The target is a cupin type-2 domain-containing protein from Pontiella, possibly represented here by a single domain.

Target sequence: MDIYNVENGETVFDQDGCVGTRLYEAAGCEYVHLAIAPGGGIPEHALPLAVSFYVLEGRGRCTVSGAECEVSAGEMVECPPNEPRGWRNESAETLQVLVIKRAANRAGHELR

Starting nanobody, numbered sequentially like the target rather than by an antibody scheme: EVQLVESGGGLVQAGGSLRLSCVASGITSGLLYAAWYRQPPGNERDWVATIYDSILVYADSVKGRFTVSRDNAKNTLYLQMNSLEPEDTATYYCWDIRTFIWGQGTLVTVSS

Co-folded model of the target and the binder:
Amino acid sequence: MDIYNVENGETVFDQDGCVGTRLYEAAGCEYVHLAIAPGGGIPEHALPLAVSFYVLEGRGRCTVSGAECEVSAGEMVECPPNEPRGWRNESAETLQVLVIKRAANRAGHELR
Amino acid sequence: EVQLVESGGGLVQAGGSLRLSCVASGITSGLLYAAWYRQPPGNERDWVATIYDSILVYADSVKGRFTVSRDNAKNTLYLQMNSLEPEDTATYYCWDIRTFIWGQGTLVTVSS
């Protein structure tokens, strides 16, 4: 049994107040811990992946397909493949998000 | 020490074509996970297209007119822009999705 956490993960980016650490990757799924410093953000972009964003700590403004909403600890946002998504942390605390990237499946279907 | 350099911008008549290049140095991925953005004068930077390994995703405003390709041996990402319109006038940037590094941009001006 292996335990995956930020301390033993691979830092995949550390730029502009945002740190991404890959915790685990297998079977077309990637699990990333995302930390966004106050005032930081992720530029809007689309990926051919379904992405789940589960807020671990803090709060931030999430944009998906032009719709924007504040998301707080314990809440999750689902982003369909090919829809632009982004984040902005306008709070005074670090926003921590578990990012689950899943390979796109057939249009309109959930990942199996 | 990752650096991205865009080139190929210039002045073109409406209906014309340009090909932009983004050359990466100090990066081992060969721009496998990258995006093109554009910033029209006086406006925010807008997402244009994503390459994610072998999968391409385009913003609706450029679908059918713009094509992304990659030459891994040269660590170069291309944006072929056809049927250009004055609204395509912008500084075009490449962004490496894995490192969050931006290029410095290349200006495209489309005259009517």

The site centred on target residues Ile42 to Leu49, mostly loop, with Val12, Phe13, Gln15 and Asp16 on one side and Asn82 and Pro84 nearby. The binder's framework and CDR3 met the first half of that stretch, CDR2 covered the second, and CDR3 also reached Phe13 and Gln15. All structures and binding outcomes were computed, not measured.

The first mutant changed the binder's Arg98 to Thr and Thr99 to Tyr, and was predicted to hold the target far worse than the starting design. Both CDR3 residues had only grazed the target's Val12 and Phe13, with Thr99 also near Gln15. The mutant could not be placed reliably, and such light contacts do not explain why.

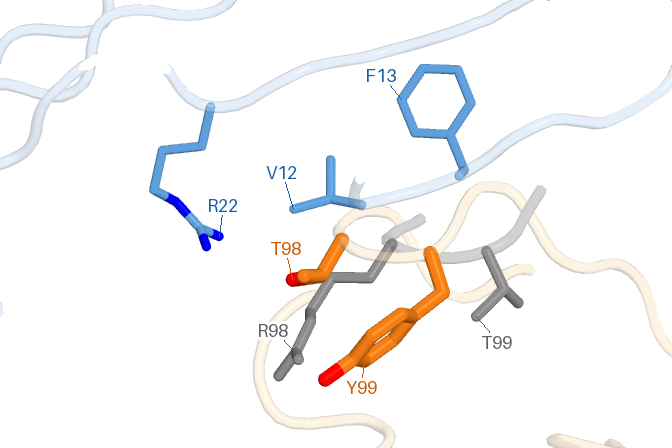
Arg98 to Thr and Thr99 to Tyr near the target's Val12, Phe13 and Arg22, with old side chains gray, new ones orange and target residues blue. Only one of the repeated predictions is pictured each time, with dashes for its possible hydrogen bonds; the discussion ignores those that don't recur across predictions.

With Tyr52 changed to Lys, the binder was expected to bind far less strongly. This CDR2 ring had rested against the target's Leu47, Pro48 and Leu49, and no dependable pose emerged without it. A flexible, charged side chain probably covers that nonpolar patch poorly.

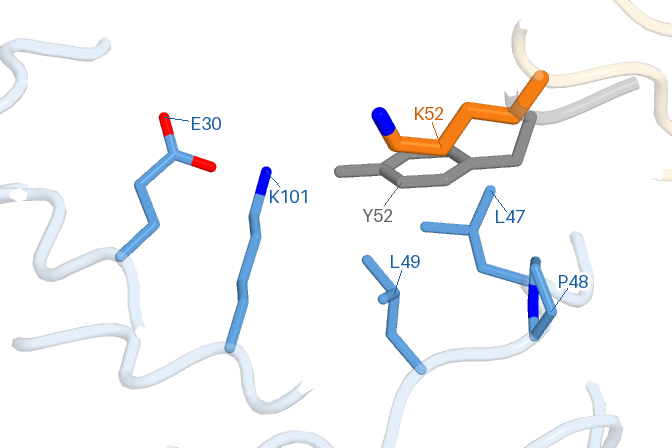
Tyr52 to Lys beside the target's Leu47, Pro48 and Leu49.

Changing Thr50 to Glu and Arg98 to Lys brought a large loss of predicted affinity. Thr50, in CDR2, had hydrogen-bonded to the backbone of the target's Ala46, and the new arrangement was uncertain. Lysine keeps arginine's charge, so the longer, acidic glutamate is the likelier cause, though the two were not separated.

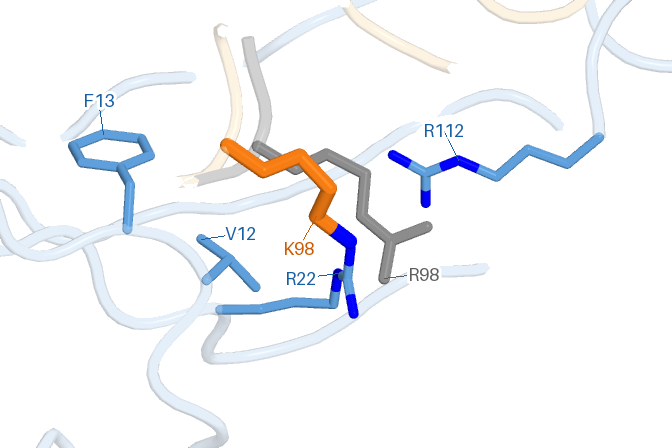
Arg98 to Lys near the target's Val12 and Phe13.

In the mutant carrying Tyr52 to Asp and Phe100 to Asp, the modelled interaction was greatly weakened. Phe100, in CDR3, had nestled among the target's Phe13, Gln15, Cys18 and Ile42. No trustworthy complex formed, plausibly because two rings on largely nonpolar surfaces had become small charged groups that are costly to bury.

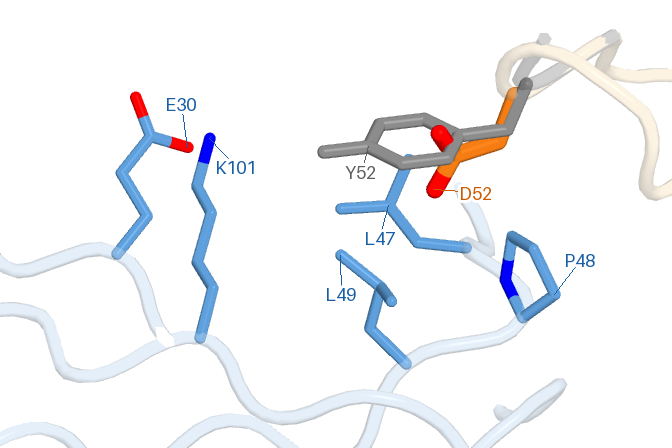
Tyr52 to Asp, laid onto the earlier design's pose, beside the target's Leu47, Pro48 and Leu49.

According to the prediction, Trp95 to Tyr made the binder far worse at holding the target. The CDR3 tryptophan had lain against the target's Pro43 and His45, and the mutant's position was unresolved. Aromatic character alone was apparently insufficient, suggesting that the larger indole's shape mattered.

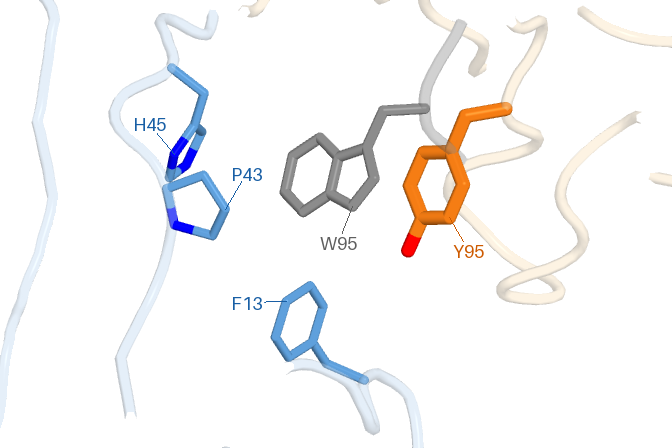
Trp95 to Tyr near the target's Phe13, Pro43 and His45.

Tyr52 to Lys combined with Phe100 to Met gave far weaker computed binding, again without a reliable pose. The rings facing the target's Leu47 and Phe13 were both gone, but the lysine had caused a large loss alone, so little can be concluded about methionine.

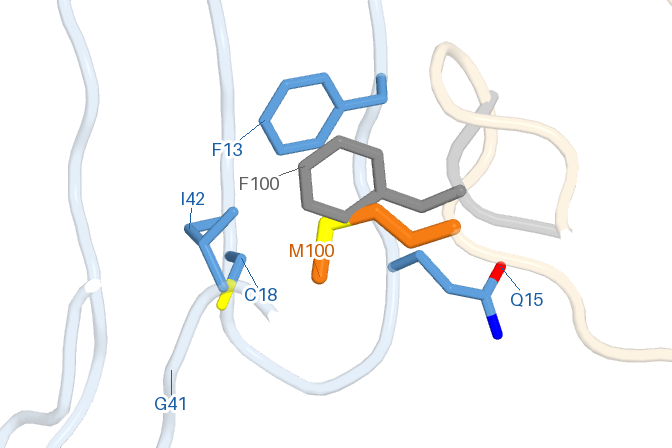
Phe100 to Met among the target's Phe13, Gln15, Cys18 and Ile42.

For Thr50 to Arg, predicted affinity fell sharply and the complex was poorly defined. Threonine's hydrogen bond to the target's Ala46 backbone implies a close approach, which may leave no room for a long, charged side chain. That would fit the earlier glutamate result too.

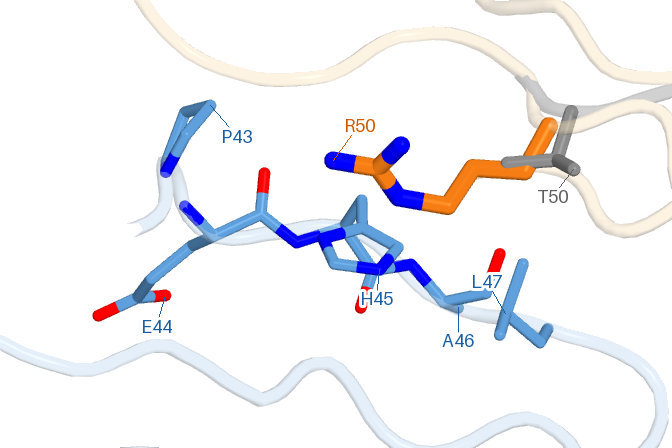
Thr50 to Arg, laid onto the earlier design's pose, beside target residues Pro43 to Leu47.

When Thr50 became Val and Arg98 became Asn, the modelled interaction was much weakened, with no settled pose. Valine resembles threonine in shape but lacks its hydroxyl, hinting that the bond to the target's Ala46 mattered as well as size. The change at binder position 98 could also have been responsible.

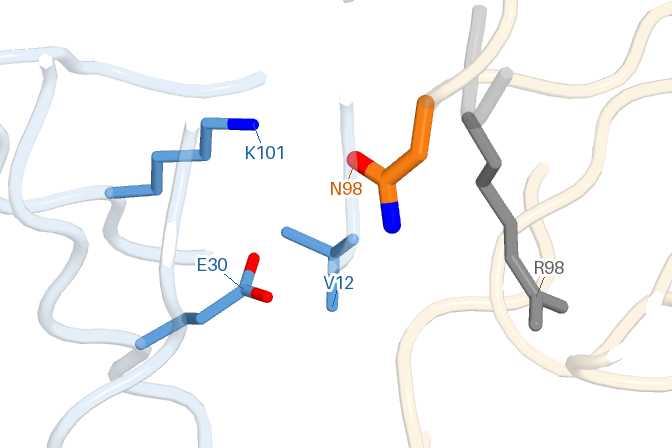
Arg98 to Asn near the target's Val12, Glu30 and Lys101.

Thr99 to Ser was predicted to worsen the binder's hold, though less drastically. Serine brushed the same target residues, Val12, Phe13 and Gln15, so the contacts offer no explanation. Threonine's branching may help shape CDR3. The starting sequence remained the best design so far.

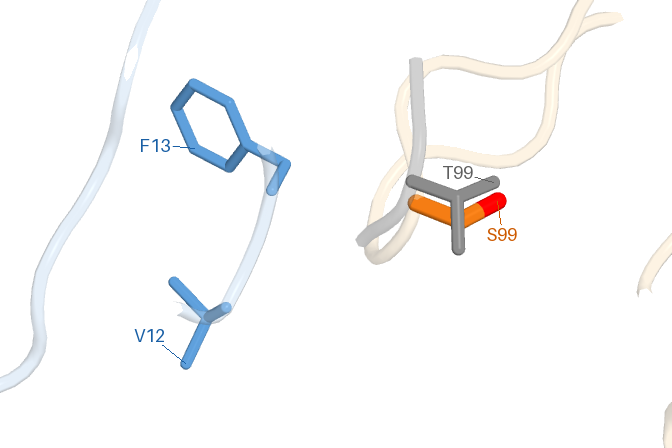
Thr99 to Ser near the target's Val12 and Phe13.

The Val57 to Ile mutant was expected to bind more strongly. Valine, in CDR2, had touched the target's Pro48 and Asn82, and isoleucine kept both while also reaching Ala46 and Leu47. Its extra carbon probably filled space along the nonpolar loop while retaining valine's branching near the backbone. This change was carried forward.

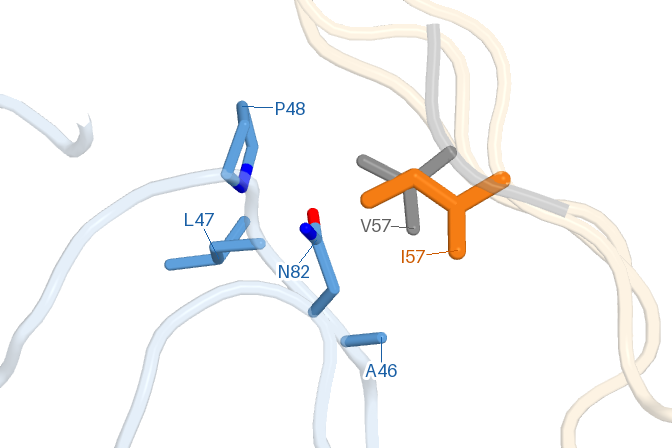
Val57 to Ile against the target's Ala46, Leu47, Pro48 and Asn82.

Changing that Ile57 to Leu lowered predicted affinity relative to the new best design. Leucine met the same four target residues, so the difference presumably lay in fit. It is the same size as isoleucine but branches one carbon farther out.

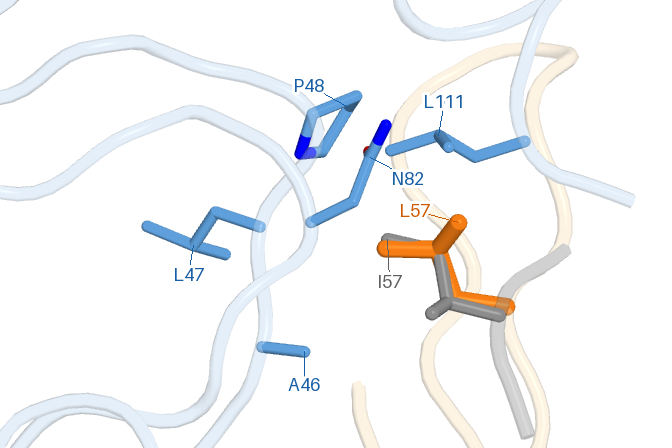
Ile57 to Leu against the target's Ala46, Leu47, Pro48 and Asn82.

With Tyr52 to Leu and Ile57 to Gln, the computed interaction was greatly weakened, and no credible pose was found. Both original residues had covered the target's Leu47 and Pro48. Losing the flat ring, adding a polar amide, or both may have spoiled that packing.

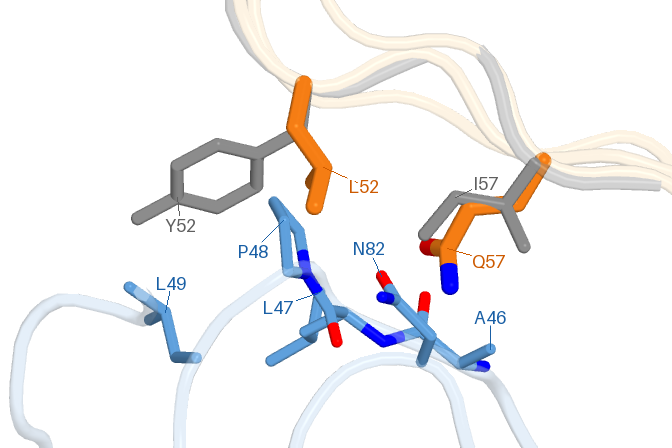
Tyr52 to Leu and Ile57 to Gln, laid onto the earlier design's pose, beside target residues Ala46 to Leu49 and Asn82.

By prediction, Ile55 to Val left the binder about as good at holding the target as the best design so far. The shorter CDR2 side chain still lay against the target's Pro48, suggesting that the extra carbon contributed little. A salt bridge between the binder's Glu44 and the target's Arg88 disappeared without evident cost. Ile55 was retained.

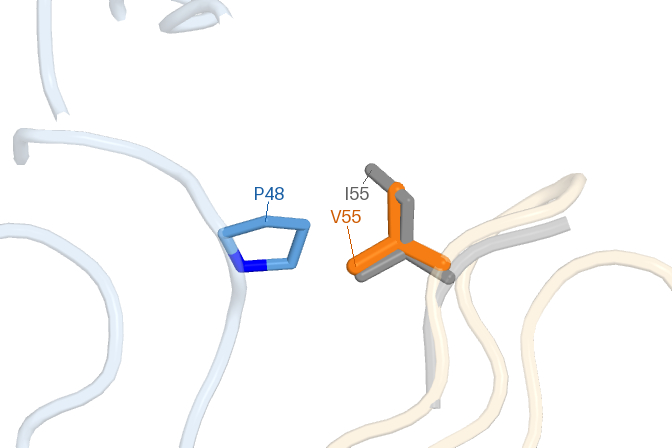
Ile55 to Val beside the target's Pro48.

The mutant with Leu56 to Ile and Thr99 to Asp was modelled as binding far less strongly. Binder position 56, in CDR2, made no lasting contact either way, while Asp99 lost threonine's light touch on the target's Phe13 and Gln15. The same salt bridge vanished, as did the packing of the binder's Trp95 and Ile97 on the target's Pro43 and Leu47, respectively. This suggests that CDR3 shifted, although neither change was tested alone.

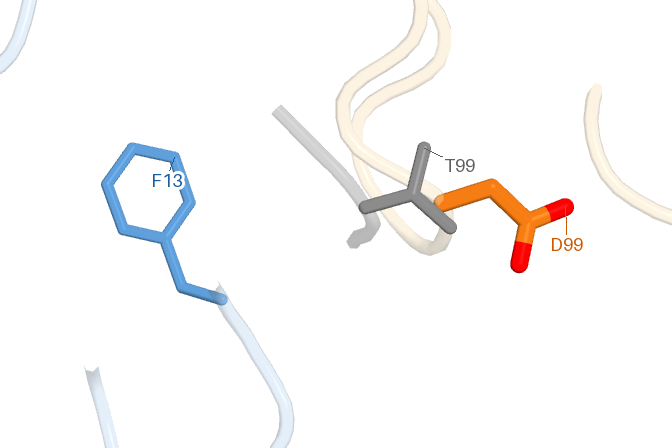
Thr99 to Asp near the target's Phe13.

Arg98 to Glu with Phe100 to Ser produced a large drop in predicted affinity. Glu98 only skimmed the target's Val12 and Arg112. Ser100 hydrogen-bonded to the target's Val12 backbone but gave up the ring's packing, and the binder's Ile97 lost contact with the target's Leu47. The new bond apparently could not offset these losses, and the charge reversal may have contributed.

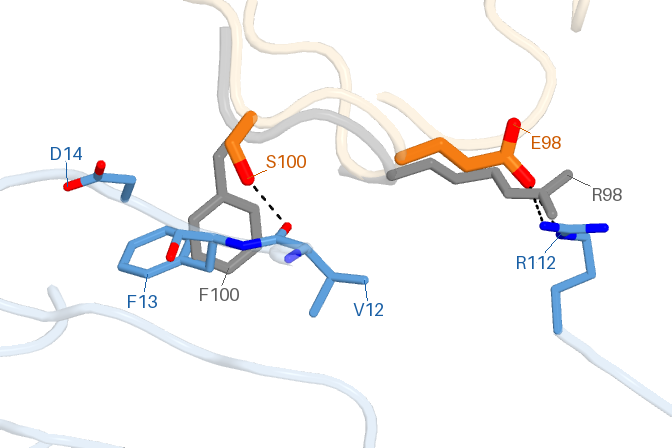
Arg98 to Glu and Phe100 to Ser, with the old binder laid onto the new pose, near the target's Val12, Phe13, Asp14 and Arg112.

In the mutant with Ser29 to Gly and Phe100 to His, the predicted interaction was strengthened. Binder position 29, in CDR1, had no sustained target contact before or after. His100 kept the packing against the target's Phe13, Gln15 and Ile42 but not Cys18, and the framework's Trp102 gained a hydrogen bond to the target's Asp16. A smaller, more polar ring may suit this partly polar surface, but an indirect effect of the glycine cannot be excluded. Both changes were kept.

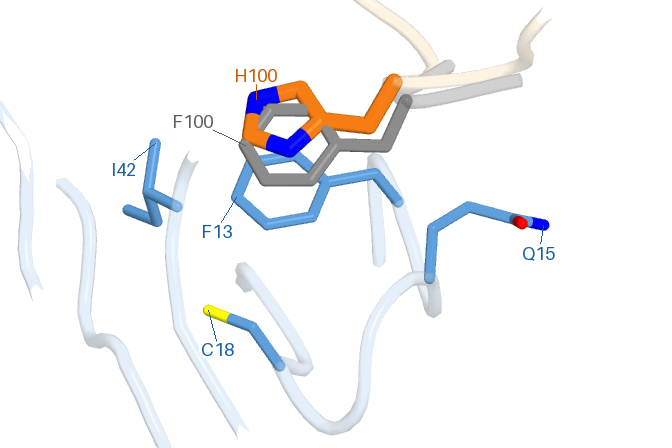
Phe100 to His among the target's Phe13, Gln15, Cys18 and Ile42.

The best design overall combined Ser29 to Gly, Val57 to Ile and Phe100 to His. It had a confidently modelled interface and was predicted to bind far better than the start.

Final sequence: EVQLVESGGGLVQAGGSLRLSCVASGITGGLLYAAWYRQPPGNERDWVATIYDSILIYADSVKGRFTVSRDNAKNTLYLQMNSLEPEDTATYYCWDIRTHIWGQGTLVTVSS

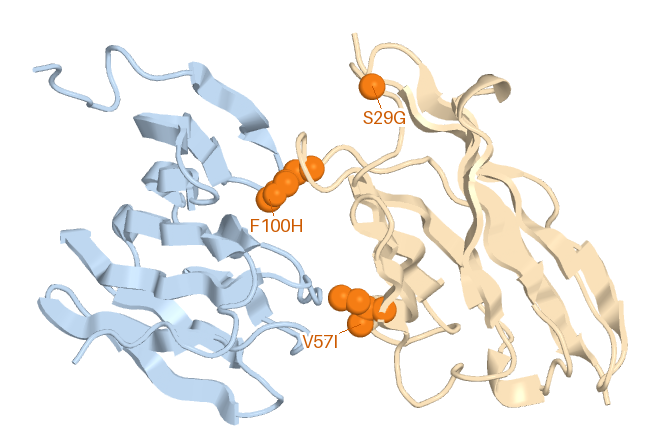
The whole final complex, with the target pale blue, the binder pale orange and side chains that differ from the start as orange spheres.

Taken together, the predictions favored close, largely nonpolar coverage of the target's loop from Pro43 to Pro48. On the binder, that meant tryptophan's large ring at 95, a small hydroxyl-bearing threonine at 50, tyrosine at 52 and isoleucine rather than valine or leucine at 57, while 55 accepted either isoleucine or valine. The binder's Tyr37, Trp47, Ile97, Ile101 and Trp102 also carried the interface but were never varied.

Near the target's Phe13, the predictions favored threonine at binder position 99 and a ring at 100, with histidine preferred in the company of Gly29. They argued against long, charged side chains at 50, lysine at 52 and a smaller ring at 95. Every mutant that replaced Arg98, or removed the ring at 100, also fared badly in the models, but each carried a second change, so those two cautions are less certain.